The target is a GNAT family acetyltransferase from Streptosporangiaceae.

Target sequence: MAYIAESSENGPVGYITAAIQNRSADALMHPQRFVYVNHIAVDPRVARMGVDSALVESVRAEALEAGCASLFADVWDFNIEALAFFEGQGFGRVQHRLEQRL

Starting minibinder: MITINKMEDYTEKIVGTLTVKNKDGKEVTLENIRLFESKKGELLIHAMIDGSPKLIVTLSDQDESLSVEKAKELIEENKDLF

In silico complex, binder last:
Amino acid sequence: MAYIAESSENGPVGYITAAIQNRSADALMHPQRFVYVNHIAVDPRVARMGVDSALVESVRAEALEAGCASLFADVWDFNIEALAFFEGQGFGRVQHRLEQRL
Amino acid sequence: MITINKMEDYTEKIVGTLTVKNKDGKEVTLENIRLFESKKGELLIHAMIDGSPKLIVTLSDQDESLSVEKAKELIEENKDLF
Repeated sequence: MAYIAESSENGPVGYITAAIQNRSADALMHPQRFVYVNHIAVDPRVARMGVDSALVESVRAEALEAGCASLFADVWDFNIEALAFFEGQGFGRVQHRLEQRL
Repeated sequence: MITINKMEDYTEKIVGTLTVKNKDGKEVTLENIRLFESKKGELLIHAMIDGSPKLIVTLSDQDESLSVEKAKELIEENKDLF
């Protein structure tokens, strides 16, 4: 799925792409559908106007209609702005990958 | 005013990495370049520059099929944006 944000003043100013994926399940588990956000980008000229929020909401609405269990986004730990954005959208942290540099 | 529209028939193509000179003559490396083309001829170019996203968007009236070479030309034509 893909959504584009269009400004009456500037034309296209952002997009989001996401994919519906099924979790593989053995015979003892029910298959579930999830949405993975692949890319989201917004032109910096409109960064404070809620465009990224509106893009995510469009994906969320389609995910709900498709019967998806949740949305996922992978964010590197150093990307404080993206983490704050997704947490503000209602995303919770579900996994940690830890590294020890040698 | 901002409107959100669904792109139902877009094509994604991965271009990879390009190095171009910006308007100041400095070399800039664009990583993870991706192209999206809609049935309406809307063209989105997404890239990463030093970990920051850069979006180049245009409405295309082009009579040519989108290619990696054409994408490189469009990026060069819009280098004053990065």

All structures and binding effects here are computed, not measured.

Q: Does mutating binder tyrosine 10 to valine and phenylalanine 36 to tyrosine tighten binding?

A: No, predicted binding is essentially unchanged. In its loop, Val10 loses target Thr17 and only grazes Ala2, while strand residue 36 shifts from target Tyr15 to Thr17, perhaps compensating. The starting design remains the current lead.

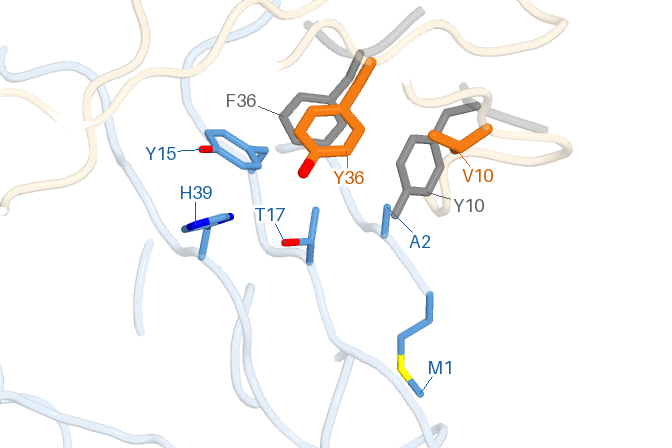
Tyrosine 10 to valine and phenylalanine 36 to tyrosine (old side chains gray, new orange) near target Ala2, Tyr15 and Thr17 (blue). Each close-up shows one of several predicted models, with close polar atoms joined by dashes; only those that persist from model to model count as bonds in the text.

Q: Will the target be bound less tightly after mutating binder isoleucine 4 to alanine and lysine 6 to arginine?

A: No, about equally tightly in the model, so the lead stays. On the binder's first strand, Ala4 keeps target Tyr3 but loses Ala5, Ala54 and Leu55; Arg6 preserves the salt bridge to target Glu62. Backbone pairing may be enough to hold this strand.

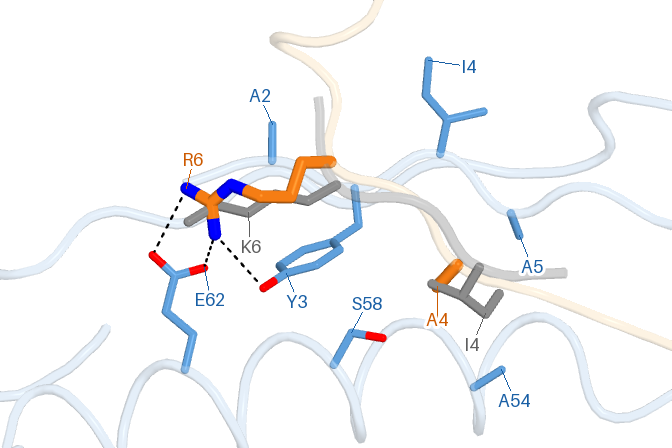
Isoleucine 4 to alanine and lysine 6 to arginine near target Tyr3, Ala54 and Glu62.

Q: If we change glutamate 42 to histidine and serine 60 to lysine, does the binder hold on any differently?

A: Yes, it is predicted to hold on better, and both mutations carry forward. Strand residue Glu42 put a negative charge beside target Glu6; histidine hydrogen-bonds to that residue and lies against Gly11 and Pro12. Loop residue 60, formerly unengaged, now hydrogen-bonds to the target backbone at Ser8 and Glu9. Either mutation could explain the gain.

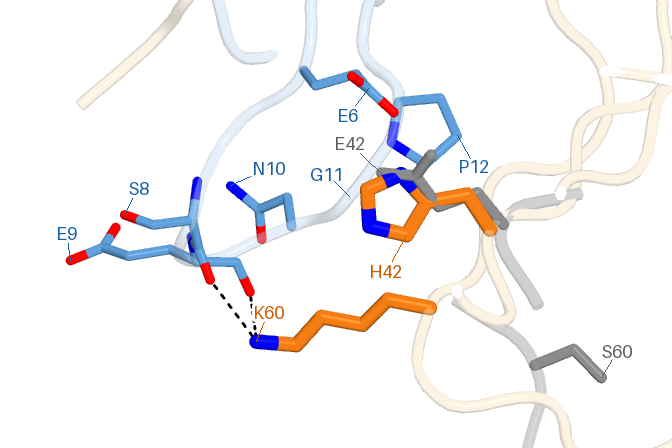
Glutamate 42 to histidine and serine 60 to lysine near target Glu6, Ser8 and Glu9, with the old binder overlaid on the new pose.

Q: With lysine 40 to tyrosine and histidine 46 to phenylalanine, does the binder bind more tightly than the current lead?

A: No, predicted binding is weaker. The loop at position 40 loses its salt bridge to target Glu6. Strand residue Phe46 still touches target Tyr15 and His39 but cannot hydrogen-bond to Tyr15.

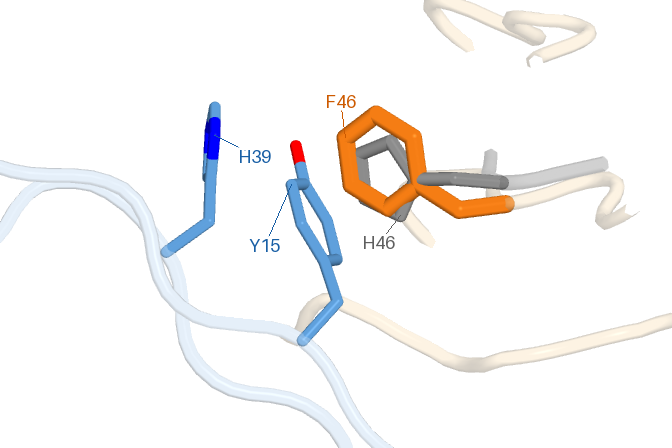
Histidine 46 to phenylalanine beside target Tyr15 and His39.

Q: Will binding loosen after mutating binder tyrosine 10 to histidine and leucine 55 to isoleucine?

A: Yes, in the model. The lead's Tyr10 touches target Ile4 and hydrogen-bonds to Glu6; histidine meets only Ala2. At strand position 55, isoleucine keeps target Ala41 and Val42 but loses Val13, Tyr15 and Asp43, suggesting that branching near the backbone fits less well.

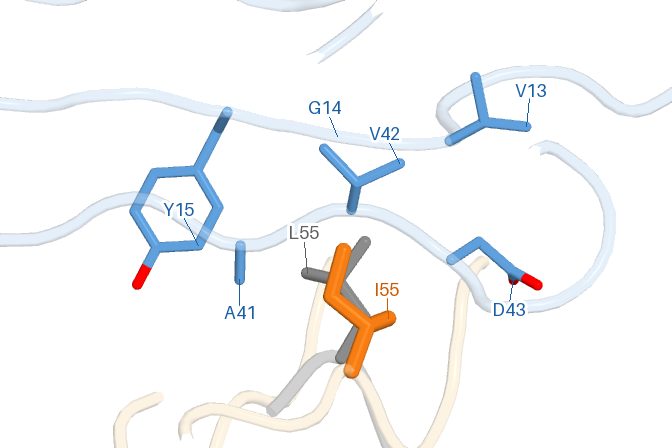
Leucine 55 to isoleucine among target Val13, Tyr15, Ala41 and Val42.

Q: Does changing leucine 59 to phenylalanine and lysine 60 to aspartate alter the binder's hold?

A: Yes, its predicted hold weakens. Leu59 only brushed target Pro12, and neither new residue makes steady contact. Aspartate cannot donate lysine's hydrogen bonds to the target backbone and may be repelled by target Glu9.

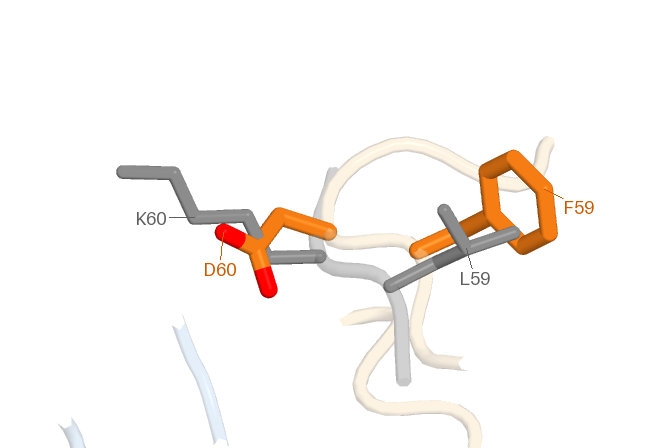
Leucine 59 to phenylalanine and lysine 60 to aspartate, with the old binder overlaid on the new pose.

Q: Is binding tighter with binder tyrosine 10 to valine and lysine 60 to histidine?

A: No, it is predicted to be weaker. The variant cannot be placed reliably, so its contacts are unknown. Replacing two hydrogen-bonding side chains is a plausible cause.

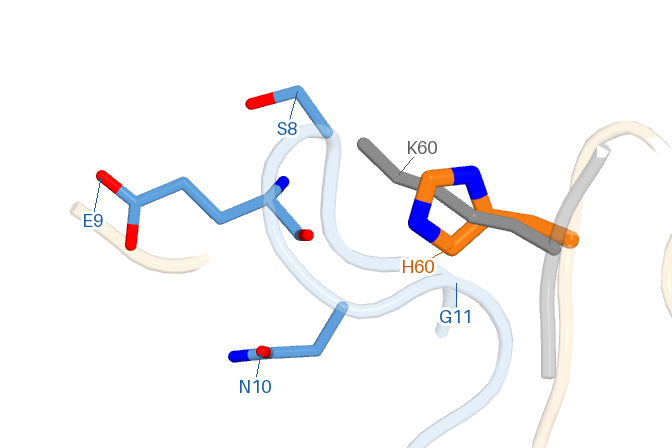
Lysine 60 to histidine near target Ser8, Glu9 and Gly11, overlaid on the earlier design's pose.

Q: Will the target be held less tightly after mutating binder lysine 40 to glutamine and lysine 54 to leucine?

A: Yes, the model predicts so. Neutral Gln40 forfeits the salt bridge to target Glu6. Strand residue Lys54 scarcely reached target Ala41, so position 40 seems the likelier cause.

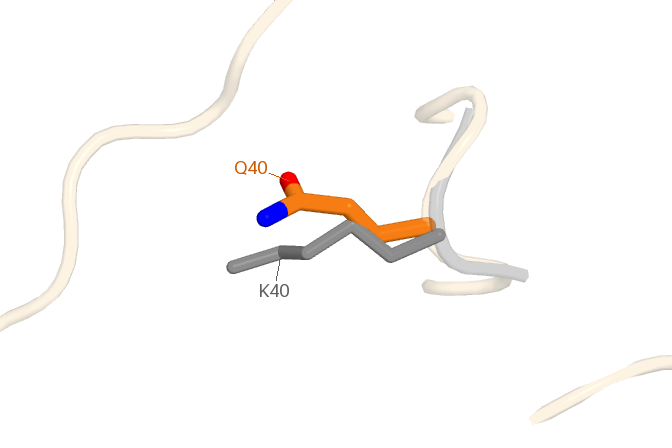
Lysine 40 to glutamine, with the old binder overlaid on the new pose.

Q: If we change histidine 46 to serine and aspartate 63 to lysine, does the binder grip any differently?

A: Yes, its predicted grip improves, making this the current lead. Ser46 retains the packing and hydrogen bond with target Tyr15 but leaves His39. Loop residue 63 has no lasting contact in either form. The contacts do not explain the gain.

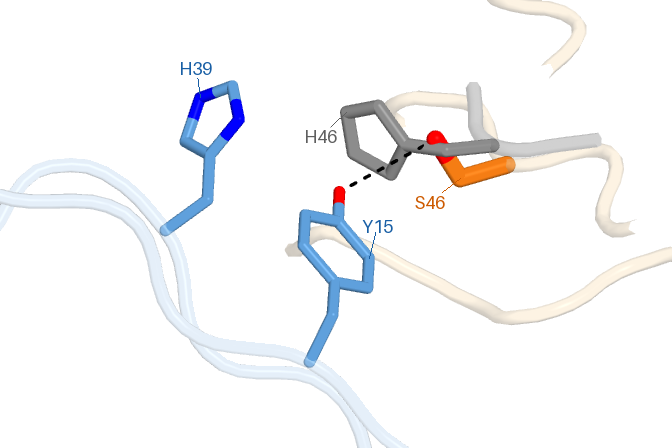
Histidine 46 to serine beside target Tyr15 and His39.

Q: Does mutating binder tyrosine 10 to methionine and lysine 60 to alanine strengthen binding?

A: No, predicted binding is far weaker. Met10 rests on target Ala2 instead of engaging Ile4 and Glu6, and Ala60 loses the bonds to target Ser8 and Glu9. Binder Lys40's salt bridge also disappears. Nonpolar side chains seem poor substitutes in this polar network.

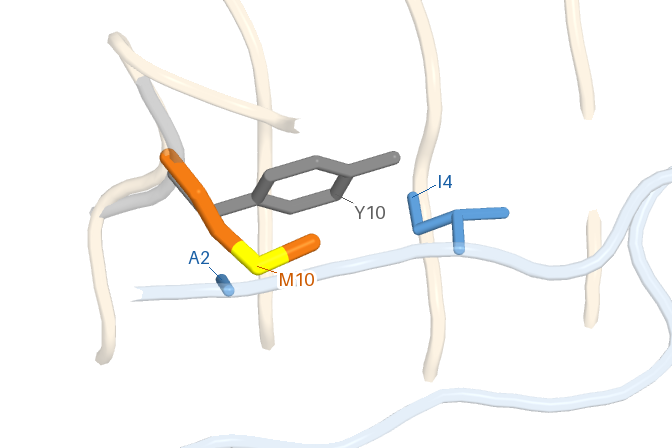
Tyrosine 10 to methionine near target Ala2 and Ile4, with the old binder overlaid on the new pose.

Q: Will binding weaken after mutating binder lysine 6 to proline and phenylalanine 36 to arginine?

A: No, it is predicted to tighten, and both mutations join the lead. Pro6 trades packing against target Tyr3 for glancing contact, Arg36 skims target Tyr15 and Thr17, and binder Ser46 loses its hydrogen bond. These contacts offer no explanation, though proline might usefully stiffen the backbone.

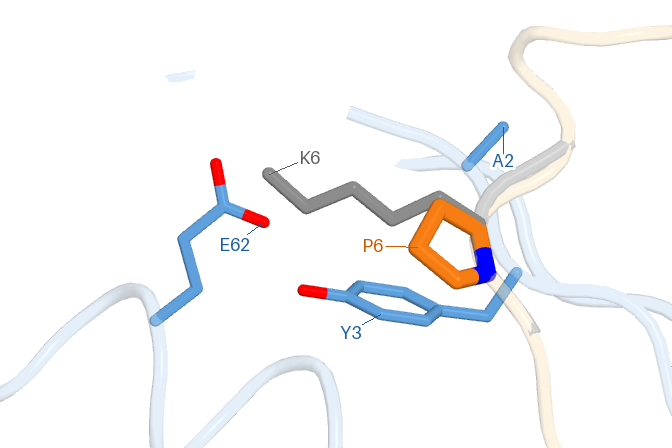
Lysine 6 to proline near target Ala2, Tyr3 and Glu62.

Q: With isoleucine 4 to leucine and serine 46 to histidine, does the binder hold on any differently?

A: Yes, it loses some hold in the model. Leu4 gives up target Tyr3. His46 regains target His39 and the hydrogen bond to Tyr15, but binder Leu44 comes off that tyrosine, possibly through crowding.

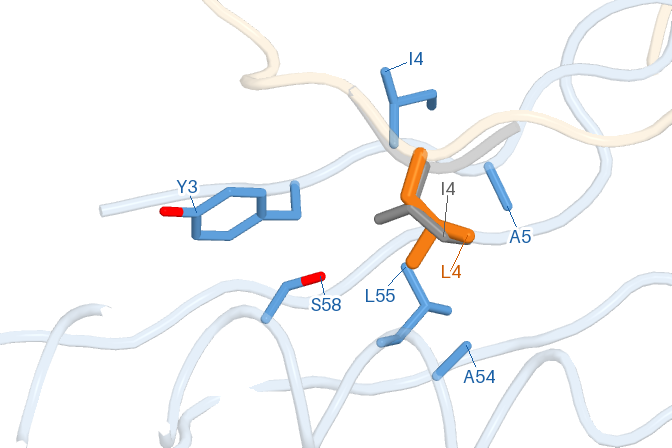
Isoleucine 4 to leucine near target Tyr3, Ala5, Ala54 and Leu55.

Q: Does a binder with serine 46 to methionine and proline 53 to threonine bind more tightly than the current lead?

A: No, computed binding is far weaker, although strand residue Thr53 adds contacts with target Tyr15 and Ala41. Met46 touches target Tyr15 while binder Leu44 again loses it. Bulk at 46 or lost rigidity at 53 could be responsible.

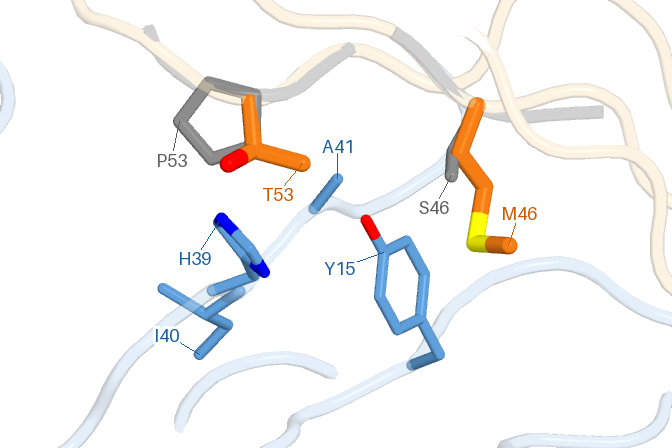
Serine 46 to methionine and proline 53 to threonine near target Tyr15, His39 and Ala41.

Q: Will the target be bound less tightly after mutating binder threonine 3 to lysine and asparagine 32 to histidine?

A: No, predicted binding is about equal, and the lead stands. Residue 3 bonds to target Glu6 through its backbone, which probably explains the tolerance. Loop residue 32 loses only a faint contact with target His39.

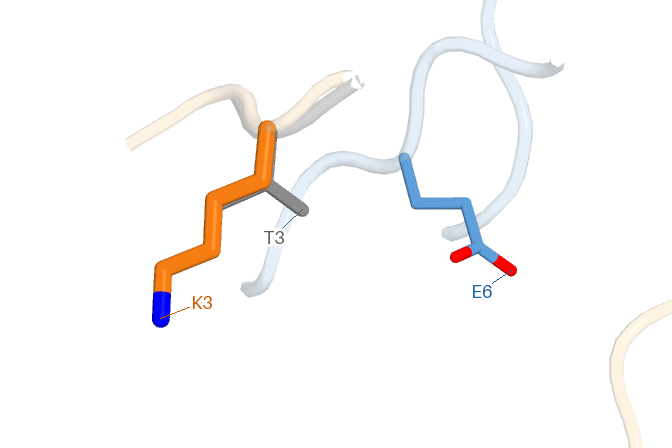
Threonine 3 to lysine beside target Glu6.

Q: If we change proline 6 to isoleucine and proline 53 to lysine, does the binder's hold differ?

A: Yes, its predicted hold falls sharply. Ile6 sits against target Tyr3, and Lys53 keeps target His39, although binder Met48 loses it. Such modest shifts hardly explain the drop; the prolines may support the binder's shape.

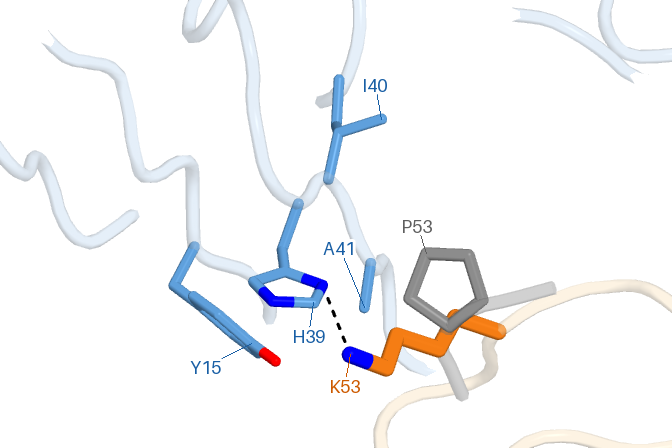
Proline 53 to lysine near target Tyr15, His39 and Ala41.

Q: Is binding tighter with binder asparagine 5 to glutamate and leucine 55 to proline?

A: No, modelled binding is weaker. Glu5 keeps its backbone pairing with target Ile4 but replaces a hydrogen bond to target Glu6 with a like charge. Pro55 loses target Val13 and Tyr15 and may distort its own strand.

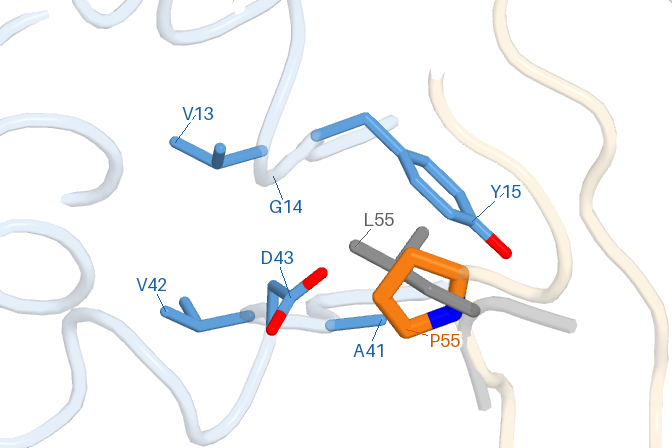
Leucine 55 to proline among target Val13, Tyr15, Ala41 and Val42.

The best design, predicted to bind far better than the start, combines lysine 6 to proline, phenylalanine 36 to arginine, glutamate 42 to histidine, histidine 46 to serine, serine 60 to lysine and aspartate 63 to lysine.

Final sequence: MITINPMEDYTEKIVGTLTVKNKDGKEVTLENIRLRESKKGHLLISAMIDGSPKLIVTLKDQKESLSVEKAKELIEENKDLF

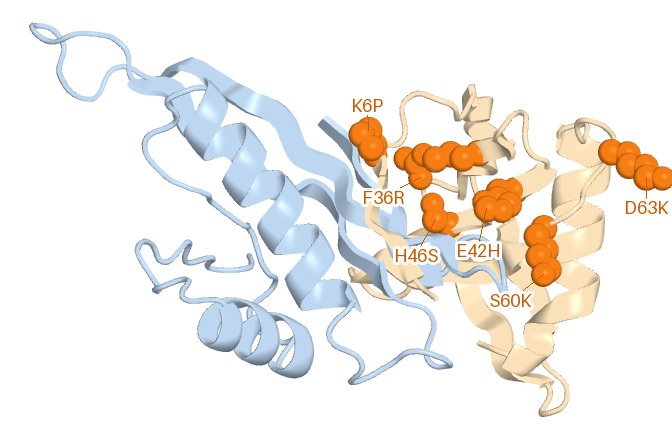
The final complex, with the target pale blue, the binder pale orange and mutated side chains as orange spheres.

The predictions favor a binder whose opening residues pair backbones with the target from Ala2 to Ser8, with hydrophobic Ile2, Ile4 and Met7 alongside. Target Glu6 is best met by hydrogen-bond donors and positive charge, here binder Asn5, Tyr10, Lys40 and His42, while a long donor, binder Lys60, reaches the adjoining loop. Around target Tyr15 and His39, the favored binder has leucines at 44 and 55, a small serine at 46, Met48 and Pro53. Binder Pro6, Arg36 and Lys63 accompany gains despite little or no contact.

Because every trial pairs mutations, individual preferences remain inferences. The predictions argue against acidic residues at binder positions 5, 42 and 60, removing the donors at 10, 40 and 60, bulk at 46, and replacing Pro53 or Leu55.